# Nanobody design against a DUF4440 domain-containing protein

The target was a DUF4440 domain-containing protein from Hyphomicrobiales.

Target sequence: MTSTLLDIARQEIVELHEFFVRWFVDDGSPAPDFSRFEKAMAADMTMIPPEGVILDRAAVVEHVRSARGKVAGDFSITIEDVWSAYEDQNSILACYVEVQWRNGQWSRRRSSVLLSKNSSAPLGIEWRHLHETWLQAPNASQAV

Starting nanobody, numbered sequentially: EVQLVESGGGLVQAGGSLRLSCVASGITLDGNLLAWYRQPPGNERDWVATIVLTITKEADSVKGRFTVSRDNAKNTLYLQMNSLEPEDTATYYCWDYLNGIWGQGTLVTVSS

Predicted structure:
Amino acid sequence: MTSTLLDIARQEIVELHEFFVRWFVDDGSPAPDFSRFEKAMAADMTMIPPEGVILDRAAVVEHVRSARGKVAGDFSITIEDVWSAYEDQNSILACYVEVQWRNGQWSRRRSSVLLSKNSSAPLGIEWRHLHETWLQAPNASQAV
Amino acid sequence: EVQLVESGGGLVQAGGSLRLSCVASGITLDGNLLAWYRQPPGNERDWVATIVLTITKEADSVKGRFTVSRDNAKNTLYLQMNSLEPEDTATYYCWDYLNGIWGQGTLVTVSS
């Protein structure tokens, strides 16, 4: 009965990654509205990328803002295995796998995100904390 | 095509300094989350420092000795390494989070 918060979280995770693809790649189509991403980020959100450093909201938002059109068109993202590790009336700790195809190679991240209800956010939930770890990092080897 | 190329490594005596550079081509680094990692001989690649916008953070092991910076006009990421110790011996790599790209690496050897 109450999988509604998980359904909304799944939709938000998928939609935000669709935004990222459209934002990072400039294929000649009009850019999506940056506010879709910006309004989804909680005022006190933090993010830990696979490098293990903690980024605040300003760093995350400006990184994404500056990234418009910076990725080649051979780029896609698929979201897999969305499930709830914990939830209460207002928040969900959702876990998922982000699969990227980029320039002929795959990478996979496992992510945990705390999403909280906020009626001002595009889907009524906002990103409070995101933690990413590699399942399969991009190929770090180069020609010897 | 997008590339990151590190330079500035070499042999240096303990207590010495080096400045590493990572020059990007095919992309602009402005606004990107960029990092330095290092791989000591026979070991895993360890995080050293990160810069995004004006925000920087260095690993505890190099805090106060290493400084990460970026020159957007030159499309170059820097690592200023002071007070080098033999434990700093490693191949140093730059990393661009957005593009998922490593550089080729530059070797730093610190002799006692």
């Amino acid at each position: 009965m109450t999988s509604t918060l998980l359904d909304i979280a799944r939709q938000e995770i998928v939609e935000l990654h669709e935004f990222f693809v459209r934002w990072f790649v400039d294929d000649g189509s009009p850019a999506p509205d940056f506010s879709r991403f910006e309004k989804a980020m909680a005022a006190d959100m933090t993010m830990i990328p696979p490098e293990g450093v903690i980024l605040d909201r300003a760093a995350v938002v400006e990184h994404v803002r500056s990234a418009r059109g910076k990725v080649a068109g051979d780029f896609s993202i698929t979201i897999e295995d969305v499930w709830s590790a914990y939830e209460d009336q207002n928040s969900i700790l959702a876990c998922y796998v982000e699969v990227q195809w980029r320039n002929g190679q795959w990478s996979r991240r496992r992510s945990s995100v705390l999403l909280s209800k906020n009626s001002s956010a595009p889907l009524g939930i906002e990103w409070r904390h995101l933690h990413e770890t590699w399942l399969q990092a991009p190929n770090a080897s180069q020609a010897v | 095509e997008v590339q990151l190329v590190e330079s500035g490594g070499g042999l240096v005596q303990a207590g010495g300094s080096l400045r590493l550079s990572c020059v990007a081509s095919g992309i602009t680094l402005d606004g990107n989350l960029l990092a330095w990692y290092r791989q000591p001989p026979g070991n895993e690649r360890d995080w050293v420092a990160t810069i995004v916008l004006t925000i920087t953070k260095e690993a505890d092991s190099v805090k106060g000795r290493f400084t990460v910076s970026r020159d957007n006009a030159k499309n170059t990421l820097y690592l200023q390494m002071n007070s080098l110790e033999p434990e700093d011996t490693a191949t140093y790599y730059c990393w661009d989070y957005l593009n998922g790209i490593w550089g080729q690496g530059t070797l730093v050897t610190v002799s006692s």

All structures and effects on binding were computed rather than measured.

## The CDR loops at the target's helices

The first variant carried L98W in CDR3, where leucine lay against target F24, A67, K70 and V71 and made a backbone hydrogen bond to target R102. The swap was predicted to weaken binding greatly, so the starting design remained the template, the best design so far. No reliable pose emerged; tryptophan was probably too bulky for this largely hydrophobic pocket.

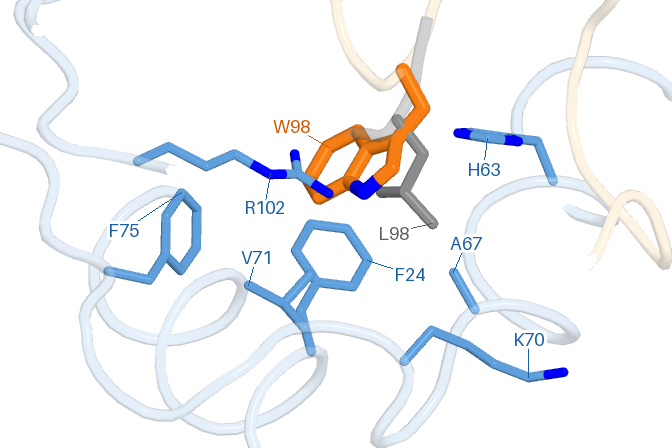
L98W, with the old side chain gray, the new one orange and target residues, including F24, A67, K70 and V71, blue. These views use one predicted model apiece and draw its polar contacts as dashes; the text goes by what most predictions agree on, which may be fewer bonds.

L33V and L53Y were tried together. Binder L33 had touched target L55 and hydrogen-bonded through its backbone to target H63, while binder L53 rested on target E62. Predicted binding was much weaker, and the pair was dropped. The complex could not be modelled with confidence, leaving the cause unclear.

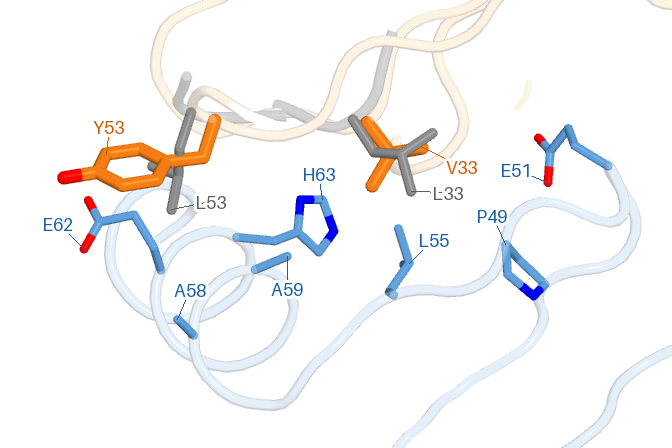
L33V and L53Y near target L55, A59, E62 and H63.

N32D replaced a CDR1 asparagine that hydrogen-bonded to target K70. Predicted binding was about the same, and the template was kept. The aspartate formed a salt bridge with that lysine, perhaps gaining too little to outweigh the cost of shedding water.

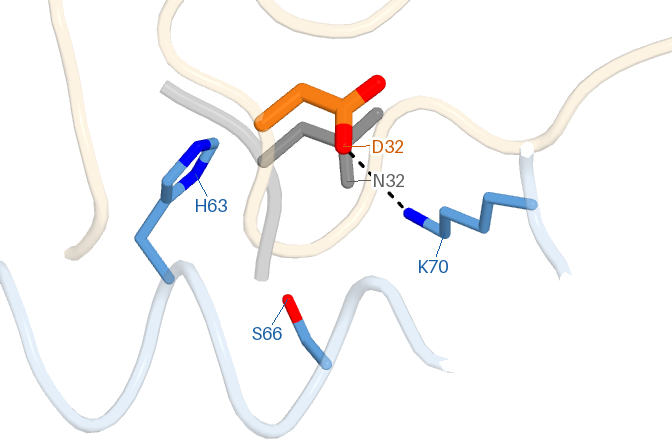
N32D beside target H63, S66 and K70.

## CDR2 and the CDR3 edge near the target's strands

The next variant combined K57A with G100E. Binder K57 had no lasting target contact, and binder G100 only grazed target R102 and P138. The pair was predicted to strengthen binding greatly and entered the template.

Binder A57 still made no lasting contact, but binder E100 formed a salt bridge with target R109 and lay against target P138. The pose shifted, bringing binder L33 against target H63 and removing binder W95's hydrogen bond to target E51. Placing an acid beside the target's arginines was the likeliest source of the gain, although neither swap was tested alone.

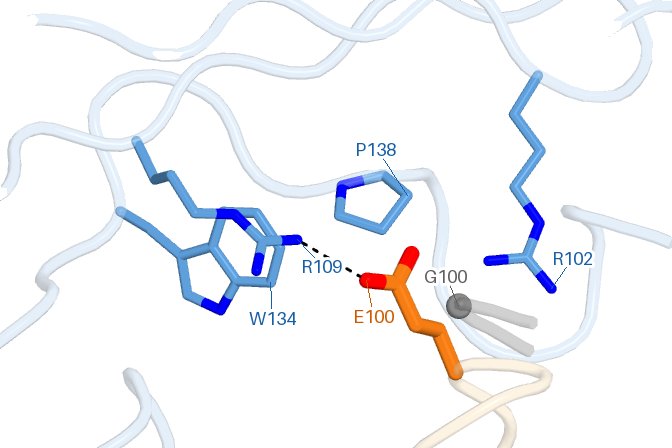
G100E among target R102, R109, W134 and P138.

T54K changed a CDR2 threonine with no persistent partner on the target. It was computed to be roughly neutral and was not adopted. The lysine found no partner either, suggesting a tolerant position, while binder Y37 gained a hydrogen bond to the backbone of target E51.

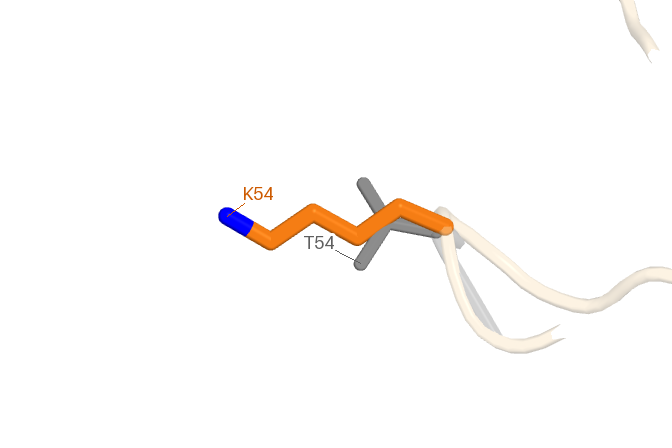
T54K, with no target residue near enough to be drawn.

L33F and Y97M altered a leucine touching target L55 and H63 and a tyrosine touching target P49, E51 and V53. This variant was predicted to bind far more weakly and was discarded. In a shifted pose, the phenylalanine covered the tyrosine's former patch, and the methionine made only a backbone hydrogen bond to target R102. Binder Y37 and W47 lost their contacts with target E51 and V53. The new ring may have unseated the framework, or the tyrosine may have been needed to hold it in place.

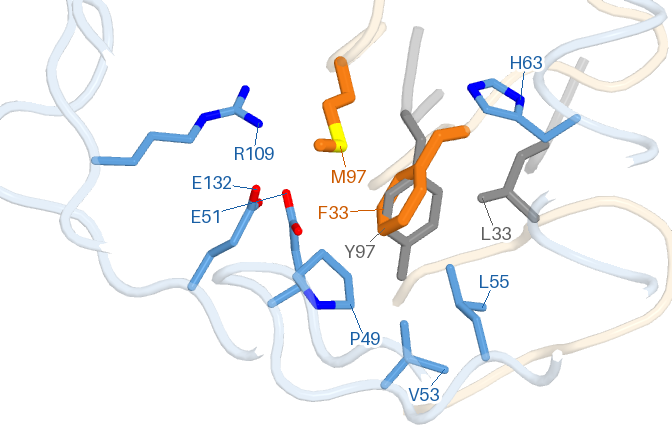
L33F and Y97M with target P49, E51, V53, L55 and H63.

## CDR1 and CDR3 around target K70 and R102

N32L, T54K and I101L came together. Binder N32 hydrogen-bonded to target K70, whereas binder T54 and I101 had no stable contacts. The combination was predicted to improve binding and became the template.

As the pose adjusted, binder L32 settled against target H63, S66, A67 and K70, binder L101 reached target V144, and binder K54 stayed free. Binder I27 also met target K70. Since T54K alone had changed little, nonpolar packing along the helix at position 32 was a plausible explanation, though it was not isolated.

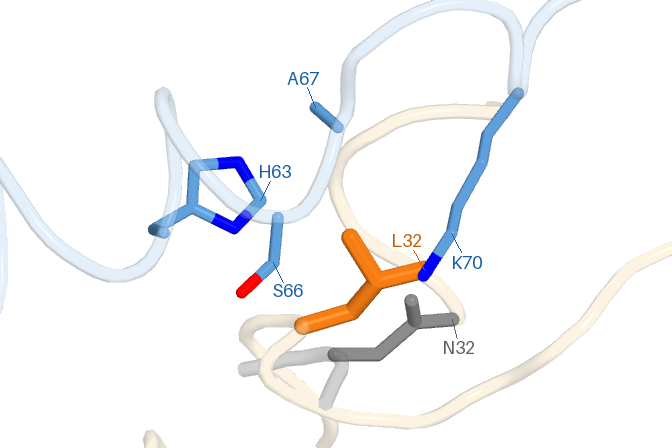
N32L against target H63, S66, A67 and K70.

L33D was paired with E100G. Binder L33 contacted target L55 and H63, while binder E100 now formed salt bridges with target R102 and R109, hydrogen-bonded to S107 and touched W134 and P138. The swaps were computed to be highly unfavorable and were rejected. No dependable pose was found. Burying a charge at position 33 and removing the salt bridges could each have been costly.

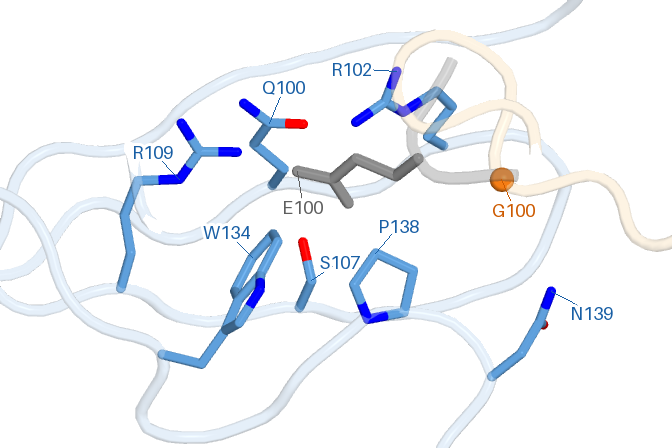
E100G near target R102, S107, R109, W134 and P138.

Another variant joined L33I, again at the contact with target L55 and H63, to N99P, where asparagine made a backbone hydrogen bond to target R102. Predicted binding was far weaker, and the template stood. The isoleucine kept the leucine's contacts, and the proline kept the backbone bond while reaching target F24, V71 and F75. However, the pose moved, binder D30 and L32 lost target K70, and binder Y37 lost target E51. A rigid proline or a beta-branched isoleucine may have distorted the wider fit.

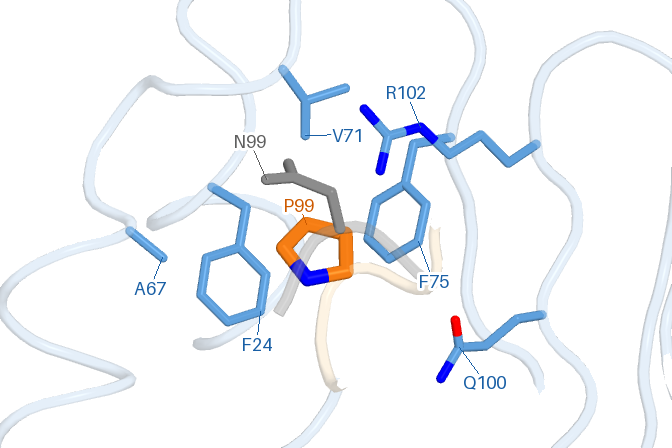
N99P near target F24, V71, F75 and R102, with the old binder laid onto the new pose.

D30S, N99Q and E100F followed. Binder D30 and N99 made backbone hydrogen bonds to target K70 and R102, respectively, and binder E100 paired with target R102 and R109. The set was predicted to impair binding and was not retained. The serine's backbone bond went to target S66, and the glutamine hydrogen-bonded to target K70 and N103. The phenylalanine lay on target R102, S107 and P138 but could form no salt bridges, a likely though unproven cause.

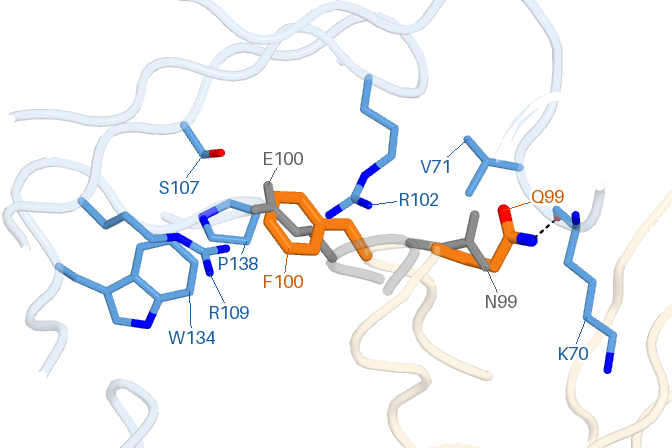
E100F and N99Q with target K70, R102, S107, R109 and P138.

## Hydrophobic contacts and the interface rim

V52F and W95N replaced a valine touching target A59 and H63 and a tryptophan that lay against target E51, W134 and P138 and hydrogen-bonded to E51. Together they were predicted to weaken binding sharply, and neither was kept. The phenylalanine retained the valine's partners, but the asparagine scarcely reached target E51, and binder L32 lost target S66 and A67. Loss of the broad tryptophan surface seemed the likelier cause, though crowding at position 52 remained possible.

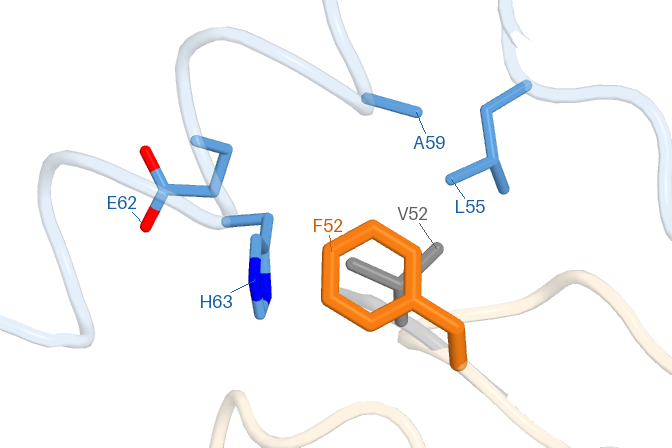
V52F beside target L55, A59, E62 and H63.

L98I changed the leucine in the pocket of target F24, A67, K70 and V71. It was computed to be unfavorable, so leucine stayed. Isoleucine preserved most contacts, including the backbone bond to target R102, but both it and binder D30 lost target K70. Taken with L98W, this suggested a pocket sensitive to shape as well as size.

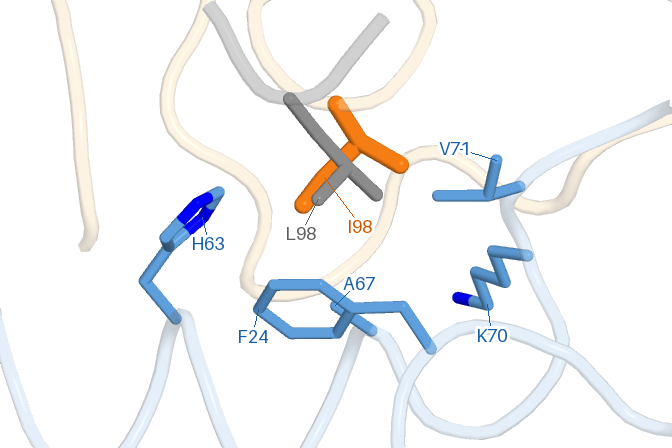
L98I among target F24, A67, K70 and V71.

L101G removed a CDR3 side chain that touched target V144. The variant was predicted to bind more tightly and became the template. Glycine made no lasting contact, and binder W102 lost target A140, so the contacts did not explain the gain. Extra backbone freedom beside binder E100 was one possibility.

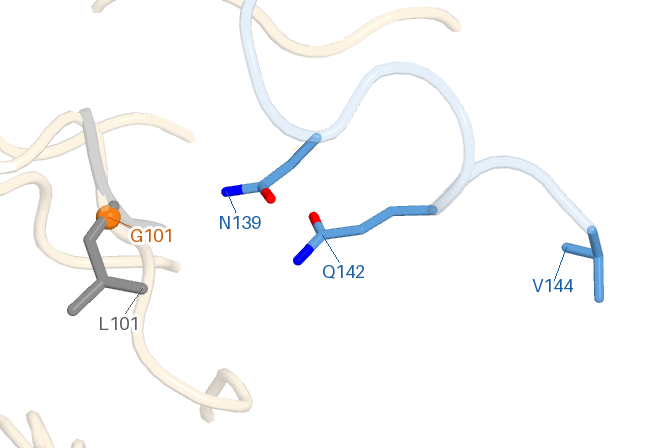
L101G near target N139, Q142 and V144.

## The patches at target V53 and K70

T50D changed a CDR2 threonine resting on target V53. Predicted binding was much weaker, and the swap was discarded. Although no trustworthy pose was obtained, a carboxylate would plausibly be ill suited to a site between the target's nonpolar V53 and acidic E51.

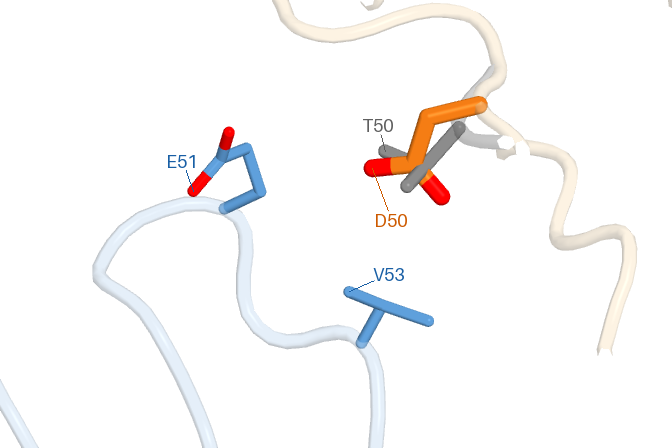
T50D beside target E51 and V53, with the variant laid onto the template's pose.

I27E and L32N replaced an isoleucine touching target K70 and a leucine spanning target H63, S66, A67 and K70. The pair was predicted to impair binding, leaving the template unchanged. The glutamate still touched target K70, but the asparagine offered only a hydrogen bond to it, and binder L33 and V52 lost their packing against target H63 and A59. This supported a role for leucine at position 32, though I27E may have contributed.

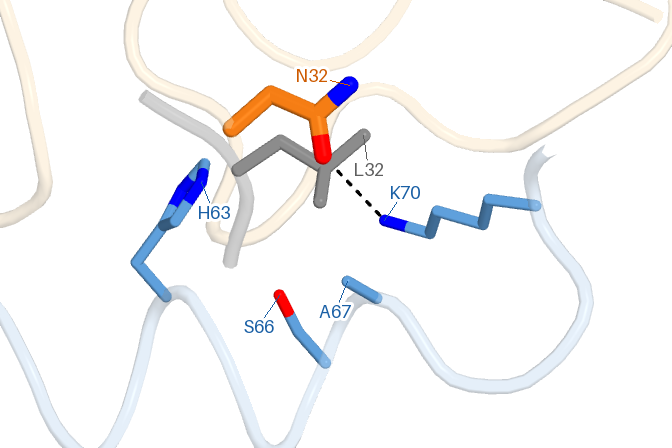
L32N with target H63, S66, A67 and K70.

## The whole interface

The best design carried N32L, T54K, K57A, G100E and I101G relative to the start, and was predicted to bind far more tightly, with a confidently modelled interface.

Final sequence: EVQLVESGGGLVQAGGSLRLSCVASGITLDGLLLAWYRQPPGNERDWVATIVLKITAEADSVKGRFTVSRDNAKNTLYLQMNSLEPEDTATYYCWDYLNEGWGQGTLVTVSS

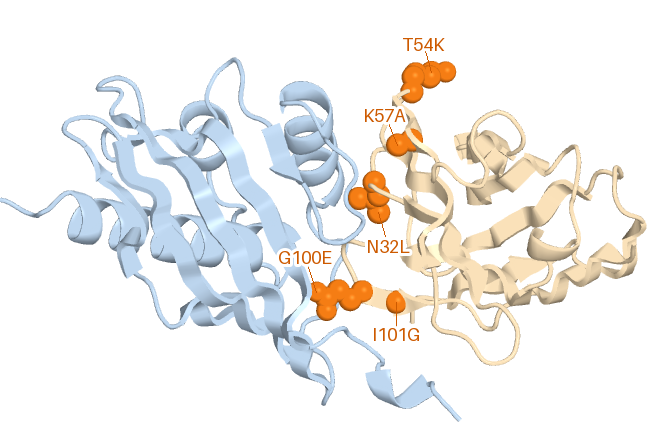
The final complex, with the target pale blue, the binder pale orange and the side chains that differ from the start as orange spheres.

The predictions favored a binder that combined close hydrophobic packing with an acid facing the target's arginines. That meant leucine at binder position 98 in the pocket by target F24 and V71, leucine at 32 along the helix at target H63 to A67, and glutamate at 100 between target R102 and R109. Support for positions 32 and 100 came from combined swaps, whereas glycine's advantage over leucine at 101 was shown alone.

They also favored keeping binder T50 against target V53 and, on evidence from paired swaps only, binder L33 and the aromatic W95 and Y97. The changes to avoid were a bulkier or beta-branched residue at 98, an acid at 50 and, less certainly, any replacement at 33, proline at 99 or loss of the charge at 100.